# Reading mutations in a minibinder interface

The target is a gamma-glutamylcyclotransferase family protein from the Terrabacteria group.

Target sequence: MERVFVYGTLKRGERNHALVAGRVQRVVPGYAEGFALYHLPAGGERPYAYPAMVRGEGRVYGEVLFLPGEALPLLDALEEEGEEYRRERILVHTEEGPMEAWAYLYLRDLGEALPLPKGVWPP

Starting binder, the first reference: MTKEEIQAAFNEPLRDLEEYAEVFQKNPTSATLSNMKRHLKIFLTISDLFGVKDVEEYKKKFEKIMQ

Co-folded model of the target and the binder:
């Protein structure tokens, strides 16, 4: 059983959640300290908006998805792991206490990204 | 996985690919072409991981758009 902290399009009710919805065992809300969140708007090169989380000052809110290990290759493919995002272990604070989870950290230049100082996507 | 779950997971990367293809068609640049190529690769990779066969028609369709 793996834990994946999602803060964008993979959250329940967001456009990509269905990729893993049938595999998700539990969902626990949480937040990560030591990260900054940005909004990458739709337009130009991007048909829909999505967020970018990077290490930095701040707090990012999201959800921990409990998934079987075979779900990780699907998420890695969606996130272009090693190219657009890098999968890293992070600490997530939840009402059930702190837990380690995988998260996808943005690798590319933030460019025209809009800061989300409240740490919540969508804005 | 159920048949419904496989269909949903196949449809999501296909939807993304269709949207990136539309962006390229409306604004053909090296960046939008590159994005479309990456999403074709993602679609094919996820299809392979799910064991979805006979994606050649989709591959041909999107490669033609890139020409």
């Amino acid at each position: 059983m793996e834990r994946v902290f999602v803060y964008g399009t993979l959250k329940r009710g967001e456009r990509n959640h269905a990729l893993v919805a049938g595999r998700v065992q539990r969902v626990v809300p949480g937040y990560a300290e030591g990260f900054a969140l940005y909004h990458l708007p739709a337009g130009g090169e991007r048909p829909y908006a999505y967020p970018a989380m990077v290490r930095g000052e701040g707090r990012v809110y999201g959800e921990v998805l409990f998934l079987p290990g075979e779900a990780l290759p699907l998420l890695d493919a969606l996130e272009e792991e090693g190219e657009e995002y890098r999968r890293e272990r992070i600490l997530v604070h939840t009402e059930e206490g702190p837990m380690e989870a995988w998260a996808y950290l943005y690798l590319r230049d933030l460019g025209e990204a809009l800061p989300l100082p409240k740490g919540v996507w969508p804005p | 996985m159920t048949k419904e779950e496989i269909q949903a997971a196949f449809n999501e990367p296909l939807r993304d690919l269709e949207e990136y293809a539309e962006v390229f068609q409306k604004n053909p640049t090296s960046a939008t072409l590159s994005n479309m190529k990456r999403h074709l690769k993602i679609f094919l990779t996820i299809s392979d991981l799910f064991g979805v066969k006979d994606v050649e028609e989709y591959k041909k369709k999107f490669e033609k758009i890139m020409q």

All structures and effects on binding described here are computed, and none has been measured.

## Trial 1

Binder M1 has no stable target contact, while binder D16 forms a salt bridge with target R15 and both hydrogen-bonds to and rests against target Y48. What does M1Q/D16Y do?

Predicted affinity falls, and the starting design remains the reference. The variant cannot be placed reliably on the target. Tyrosine may be too bulky for this polar site, though M1Q could also contribute.

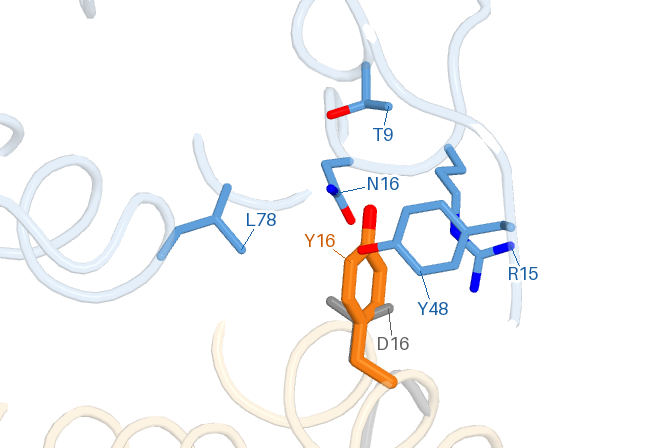
D16Y overlaid on the reference pose near target R15, N16 and Y48, with the old side chain gray, the new one orange and target residues blue. In every panel, a dashed line is a polar contact in that particular model; some don't hold up in repeat predictions, and the text doesn't count them.

## Trial 2

In the binder's first helix, R15 lies against target R15 and hydrogen-bonds to its backbone, while binder V23 touches target E45 and P47. How does R15A/V23A fare?

The pair is expected to hurt binding, and no dependable bound arrangement emerges. Alanine probably falls short of the contacts the longer side chains make, but the two losses cannot be separated.

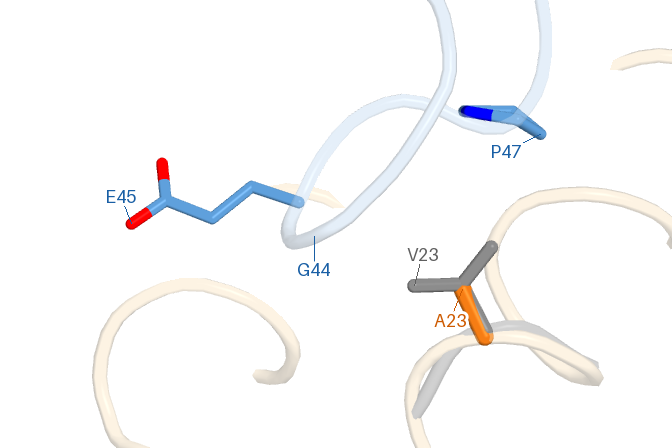
V23A overlaid on the reference pose, with target G44, E45 and P47.

## Trial 3

R15E/T45V reverses the charge of that same binder arginine and removes the hydroxyl from binder T45, which meets target A77 from the second helix. What follows?

The modelled interface deteriorates, leaving the binder's position uncertain. Glutamate might seem a natural partner for target R15, but its side chain cannot donate a hydrogen bond to the backbone as arginine can. That is a possible cause, with the share of T45V unknown.

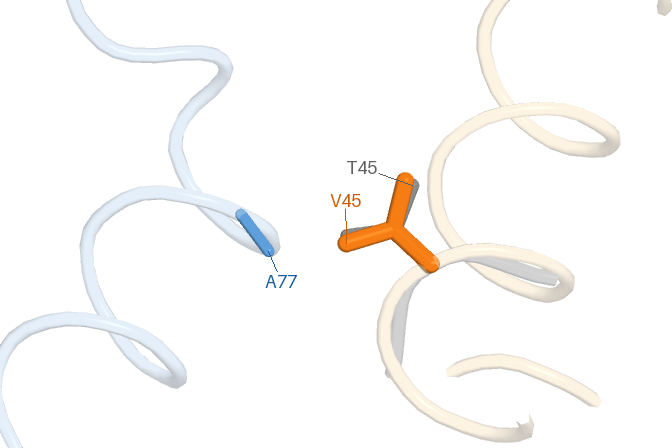
T45V overlaid on the reference pose, beside target A77.

## Trial 4

Binder E5, early in the first helix, makes no lasting contact with the target. Does E5K matter?

It is predicted to be damaging, and the complex has no well-defined geometry. The contacts do not explain this result.

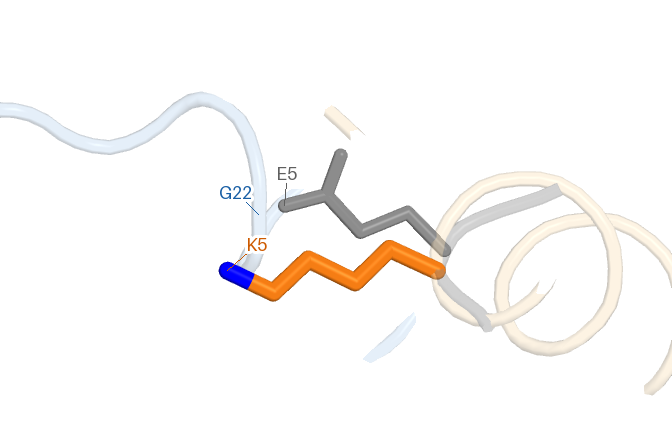
E5K overlaid on the reference pose, near target G22.

## Trial 5

D16N puts a neutral amide in place of the binder carboxylate that pairs with target R15 and hydrogen-bonds to target Y48. How does the interface respond?

Predicted affinity rises sharply, and the D16N variant becomes the reference. Binder N16 hydrogen-bonds to target R15 and N16 while staying against Y48. Binder M1, Y20 and I46 gain contacts with target G22, Y48 and L19, respectively, and binder I42 leaves target A77. Asparagine can both donate and accept hydrogen bonds and is less costly to bury than a charge, which probably outweighs the lost salt bridge.

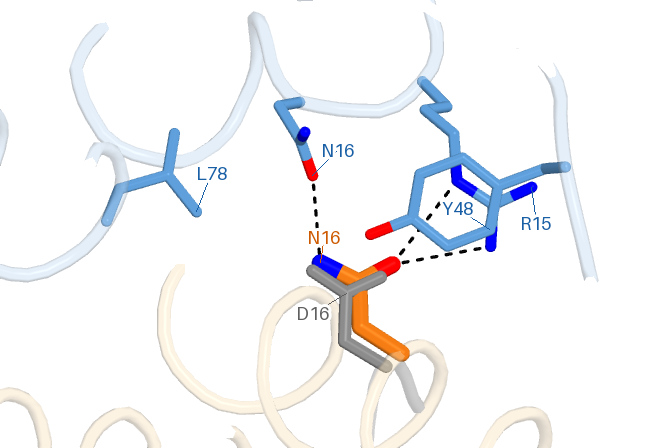
D16N among target R15, N16, Y48 and L78.

## Trial 6

Binder S30 sits near the start of the second helix, without a regular partner on the target. What is the effect of S30P?

Predicted affinity is about the same, and the reference keeps serine. Proline finds no partner either. It often fits the first turn of a helix, which may explain why it is tolerated.

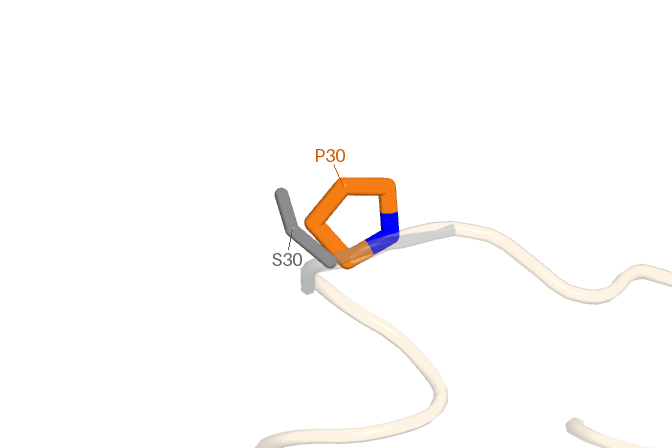
S30P, with no target residue near enough to draw.

## Trial 7

Binder R15 hydrogen-bonds to the backbone of target R15, with their positive charges close together. What happens with R15D?

The change is predicted to be severely damaging. Aspartate maintains no contact with the target. This single mutation suggests that arginine's reach and hydrogen bonding are worth more than relief from the charge repulsion.

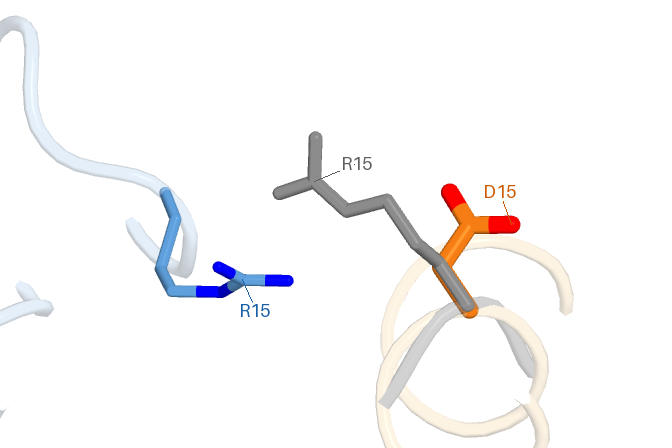
Binder mutation R15D beside target R15.

## Trial 8

On the second helix, binder T32 touches target E45, and binder R38 forms salt bridges with target E80 and E84, close to target R108. How does T32E/R38K compare with the reference?

Predicted affinity drops steeply, with no trustworthy placement of the binder. The new glutamate may repel target E45, and lysine may span the acidic pair less well than arginine's broad guanidinium group. Either mutation could be responsible.

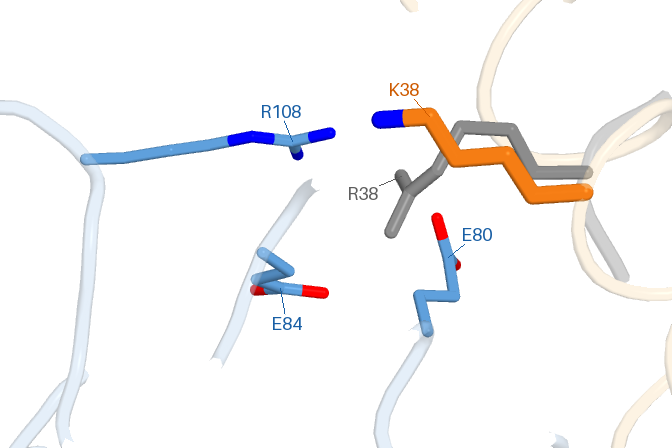
R38K with target E80, E84 and R108.

## Trial 9

In the reference, binder M1 rests on target G22 and R23, while binder R38 bridges target E80 and E84. What comes of M1L/R38H?

The modelled interface deteriorates greatly. Leucine retains only target G22. Histidine touches target E80 and hydrogen-bonds to the backbone of target A77, but the salt bridges disappear. Among other shifts, binder A31 and N35 lose target E45. A shorter, mostly neutral histidine plausibly suits the acidic patch poorly, although M1L may share the blame.

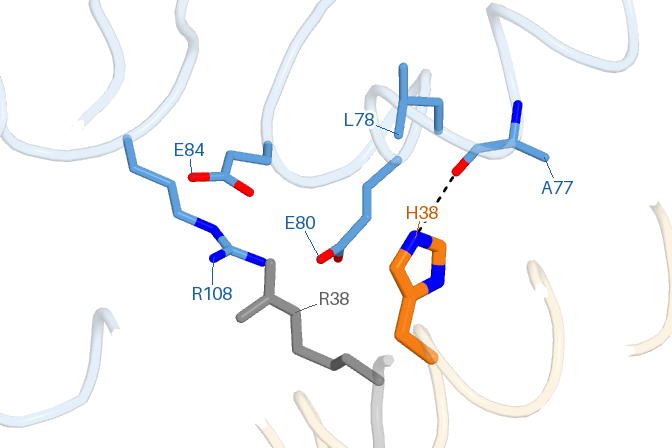
R38H near target A77, E80, E84 and R108.

## Trial 10

Binder A8, in the first helix, only grazes target A18. What does the much larger side chain of A8W bring?

It is expected to hurt binding. Tryptophan does settle against target A18, but binder M1 and E5 both lose contact with target G22. The ring may gain its local contact by nudging the binder's N-terminal end out of place.

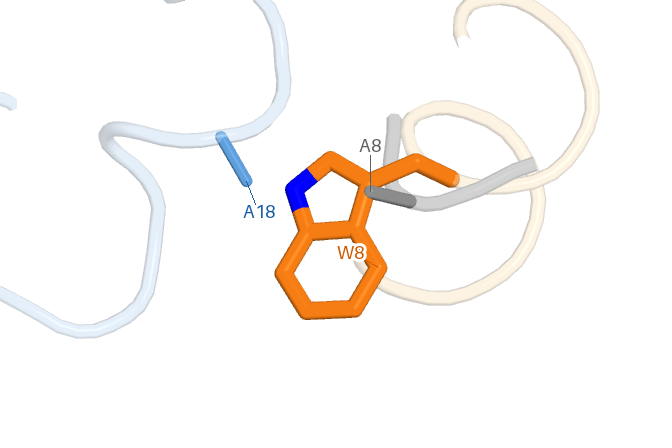
A8W next to target A18.

## Trial 11

Binder L49, toward the far end of the second helix, lies against target P73 and L74. Which way does L49K move predicted affinity?

It falls. Lysine keeps target L74 but loses P73, and other contacts go too, including that of binder F50 with target L19. A flexible, charged side chain probably covers this nonpolar patch less well than leucine.

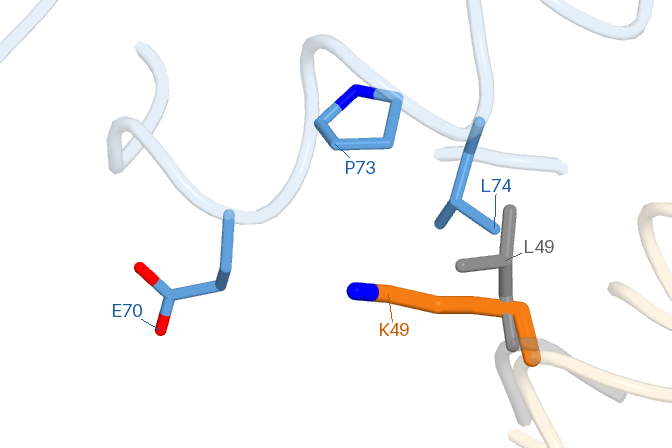
L49K with target E70, P73 and L74.

## Trial 12

Binder N35 hydrogen-bonds to the backbone of target E45, and binder F50 sits against target L19 and L74. What is the result of N35K/F50W?

Together they are predicted to be highly damaging. Lysine gives up the backbone bond for salt bridges with target E80 and E84, near target R108, while tryptophan moves to target G22 and R23. Contacts shift along both helices, suggesting that the binder is reseated less favorably despite its new salt bridges. Neither mutation is tested alone.

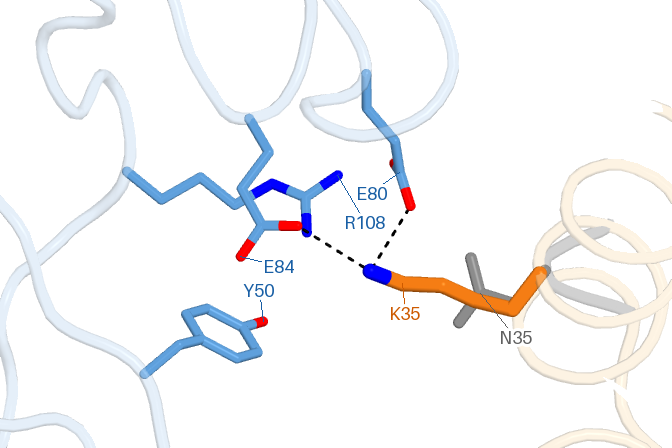
N35K with target Y50, E80, E84 and R108, the old binder overlaid on the new pose.

## Trial 13

L49S places a small polar residue where the binder's leucine covers target P73 and L74. How does this variant do?

The modelled interface deteriorates. Serine has no persistent target contact, and although binder I42 gains target A77, binder A31 and N35 lose target E45 and binder F50 loses target L19. Taken with L49K, this points to a need for nonpolar bulk at position 49.

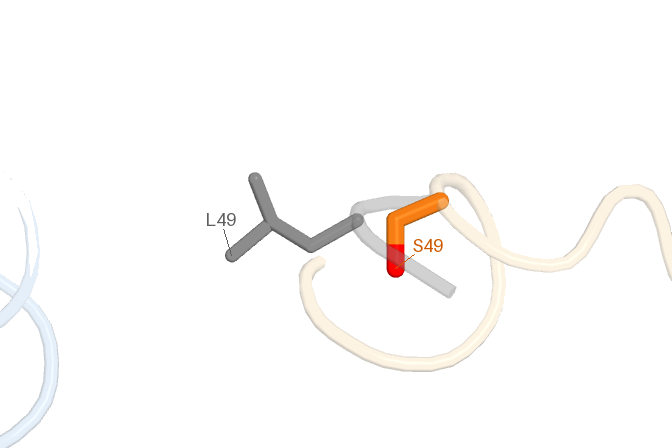
L49S, the old binder overlaid on the new pose, with no target residue close enough to show.

## Trial 14

Binder N16 hydrogen-bonds to target R15 and N16 and leans on target Y48. What does N16Y do on its own?

A large fall in predicted affinity follows, and the binding arrangement becomes unclear. The aromatic ring probably cannot fit where the compact amide makes its hydrogen bonds, consistent with trial 1.

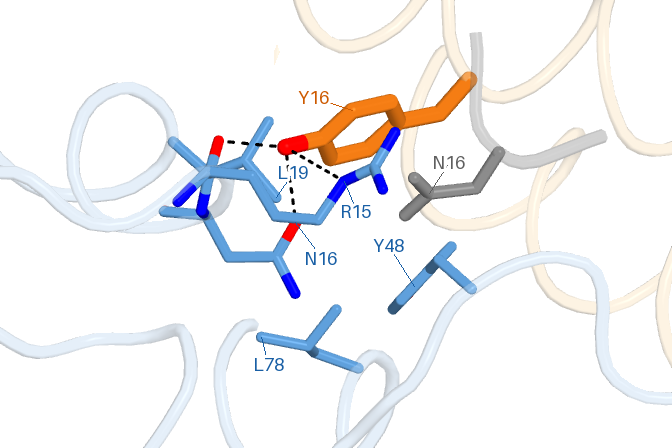
Binder mutation N16Y among target R15, N16, L19, Y48 and L78.

## Trial 15

N16Y/L49I replaces the same hydrogen-bonding asparagine and also swaps the binder leucine on target P73 and L74 for its isomer. Where does the combination stand against the reference?

It is expected to hurt binding badly, and the new contacts cannot be assigned with confidence. N16Y alone is enough to give such a result, so little can be learned about isoleucine at position 49.

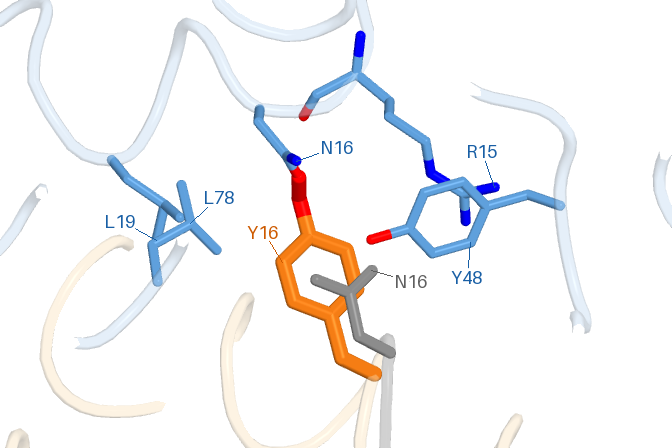
N16Y in the double mutant, with target R15, N16 and Y48.

## Trial 16

R38W exchanges the binder arginine that pairs with target E80 and E84 for a neutral aromatic residue. What is the consequence?

The modelled interface deteriorates severely, and no convincing bound position is found. Tryptophan cannot form salt bridges, and its rigid ring may crowd the site. All the replacements tried here are consistent with a preference for arginine, though only this one isolates the position.

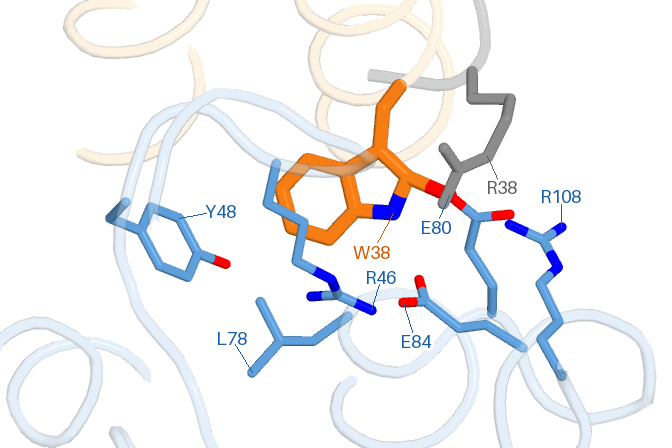
R38W near target R46, Y48, E80, E84 and R108.

## Trial 17

Binder S30 has no consistent target contact, whereas binder F50 touches target L19 and L74. How does S30P/F50L turn out?

The pair is predicted to be advantageous, and both mutations join D16N in the reference. Proline remains without a partner, and leucine contacts only target L74. Since S30P alone makes little difference in trial 6, F50L is the likelier source of the gain. The contacts offer no clear reason, but a smaller hydrophobic side chain may fit more comfortably.

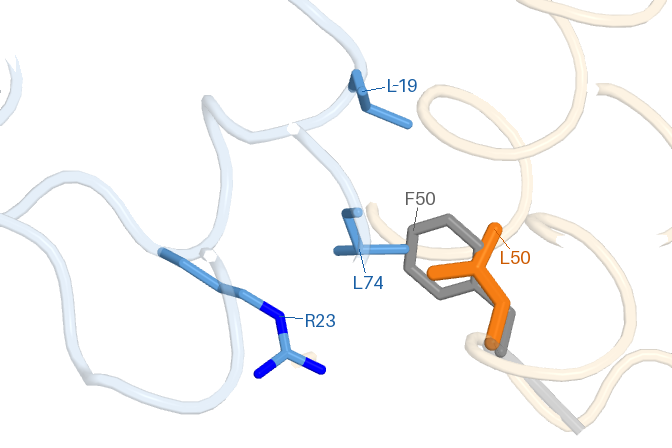
F50L with target L19, R23 and L74.

## Trial 18

Binder E12, in the first helix, lies along target N16 and A18. What changes with E12L?

Predicted affinity holds roughly level, and the reference keeps glutamate. Leucine stays on target N16 and trades A18 for L19. The position seems to supply surface contact that does not depend on charge.

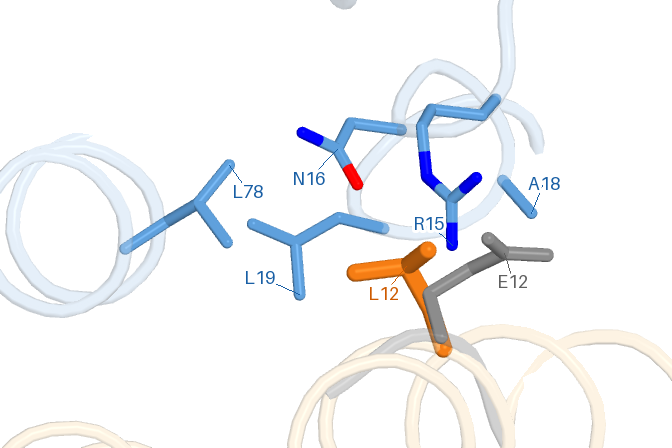
E12L near target N16, A18 and L19.

## Trial 19

A8S adds a hydroxyl to the binder alanine that brushes target A18. How is binding expected to respond?

The mutation is predicted to be tolerated, with no clear gain, and is not carried forward. Serine skims target A18 much as alanine does. Unlike tryptophan, it is probably small enough to leave neighboring contacts undisturbed.

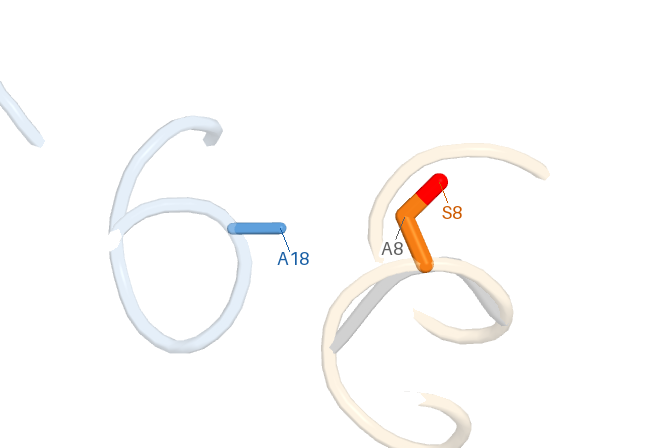
A8S beside target A18.

## What the target asks of a binder

The best design overall is D16N/S30P/F50L, with predicted binding far better than that of the starting binder.

Final sequence: MTKEEIQAAFNEPLRNLEEYAEVFQKNPTPATLSNMKRHLKIFLTISDLLGVKDVEEYKKKFEKIMQ

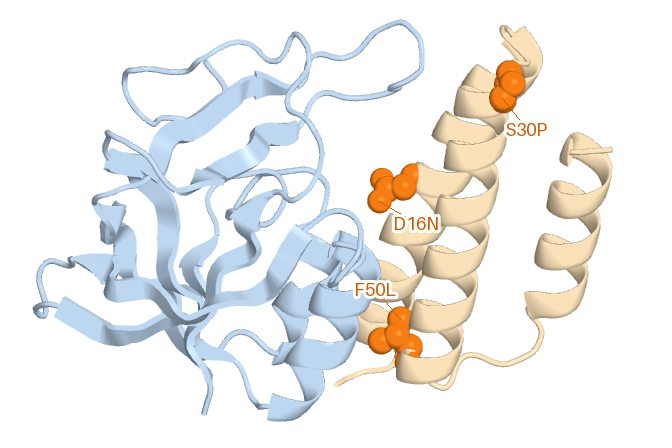
The whole final complex, with the target pale blue, the binder pale orange and side chains that differ from the start as orange spheres.

On the binder's first helix, the predictions favor a compact, neutral asparagine at position 16, hydrogen-bonded to target R15 and N16 and resting on Y48. They also favor arginine at position 15 despite the nearby positive charge, although its backbone hydrogen bond is absent from the final model. Binder E19 forms a salt bridge with target R15, and binder Y20 and V23 cover target P47, but none of these is tested individually.

On the second helix, the predictions favor arginine at position 38 to pair with target E80 and E84. Medium-sized hydrophobic residues appear to suit the target's nonpolar patch: binder L49 on P73 and L74, binder L50 on L74, and the unvaried binder I46 on L19, A77 and L78. There is some freedom elsewhere, with alanine or serine at binder position 8, glutamate or leucine at 12, and serine or proline at 30.

The predictions argue against large aromatic residues at binder positions 8, 16 and 38, aspartate at 15 or 16, and lysine or serine at 49. Lysine at position 5 is also disfavored in the starting design, a reminder that a residue without a lasting target contact is not always free to change.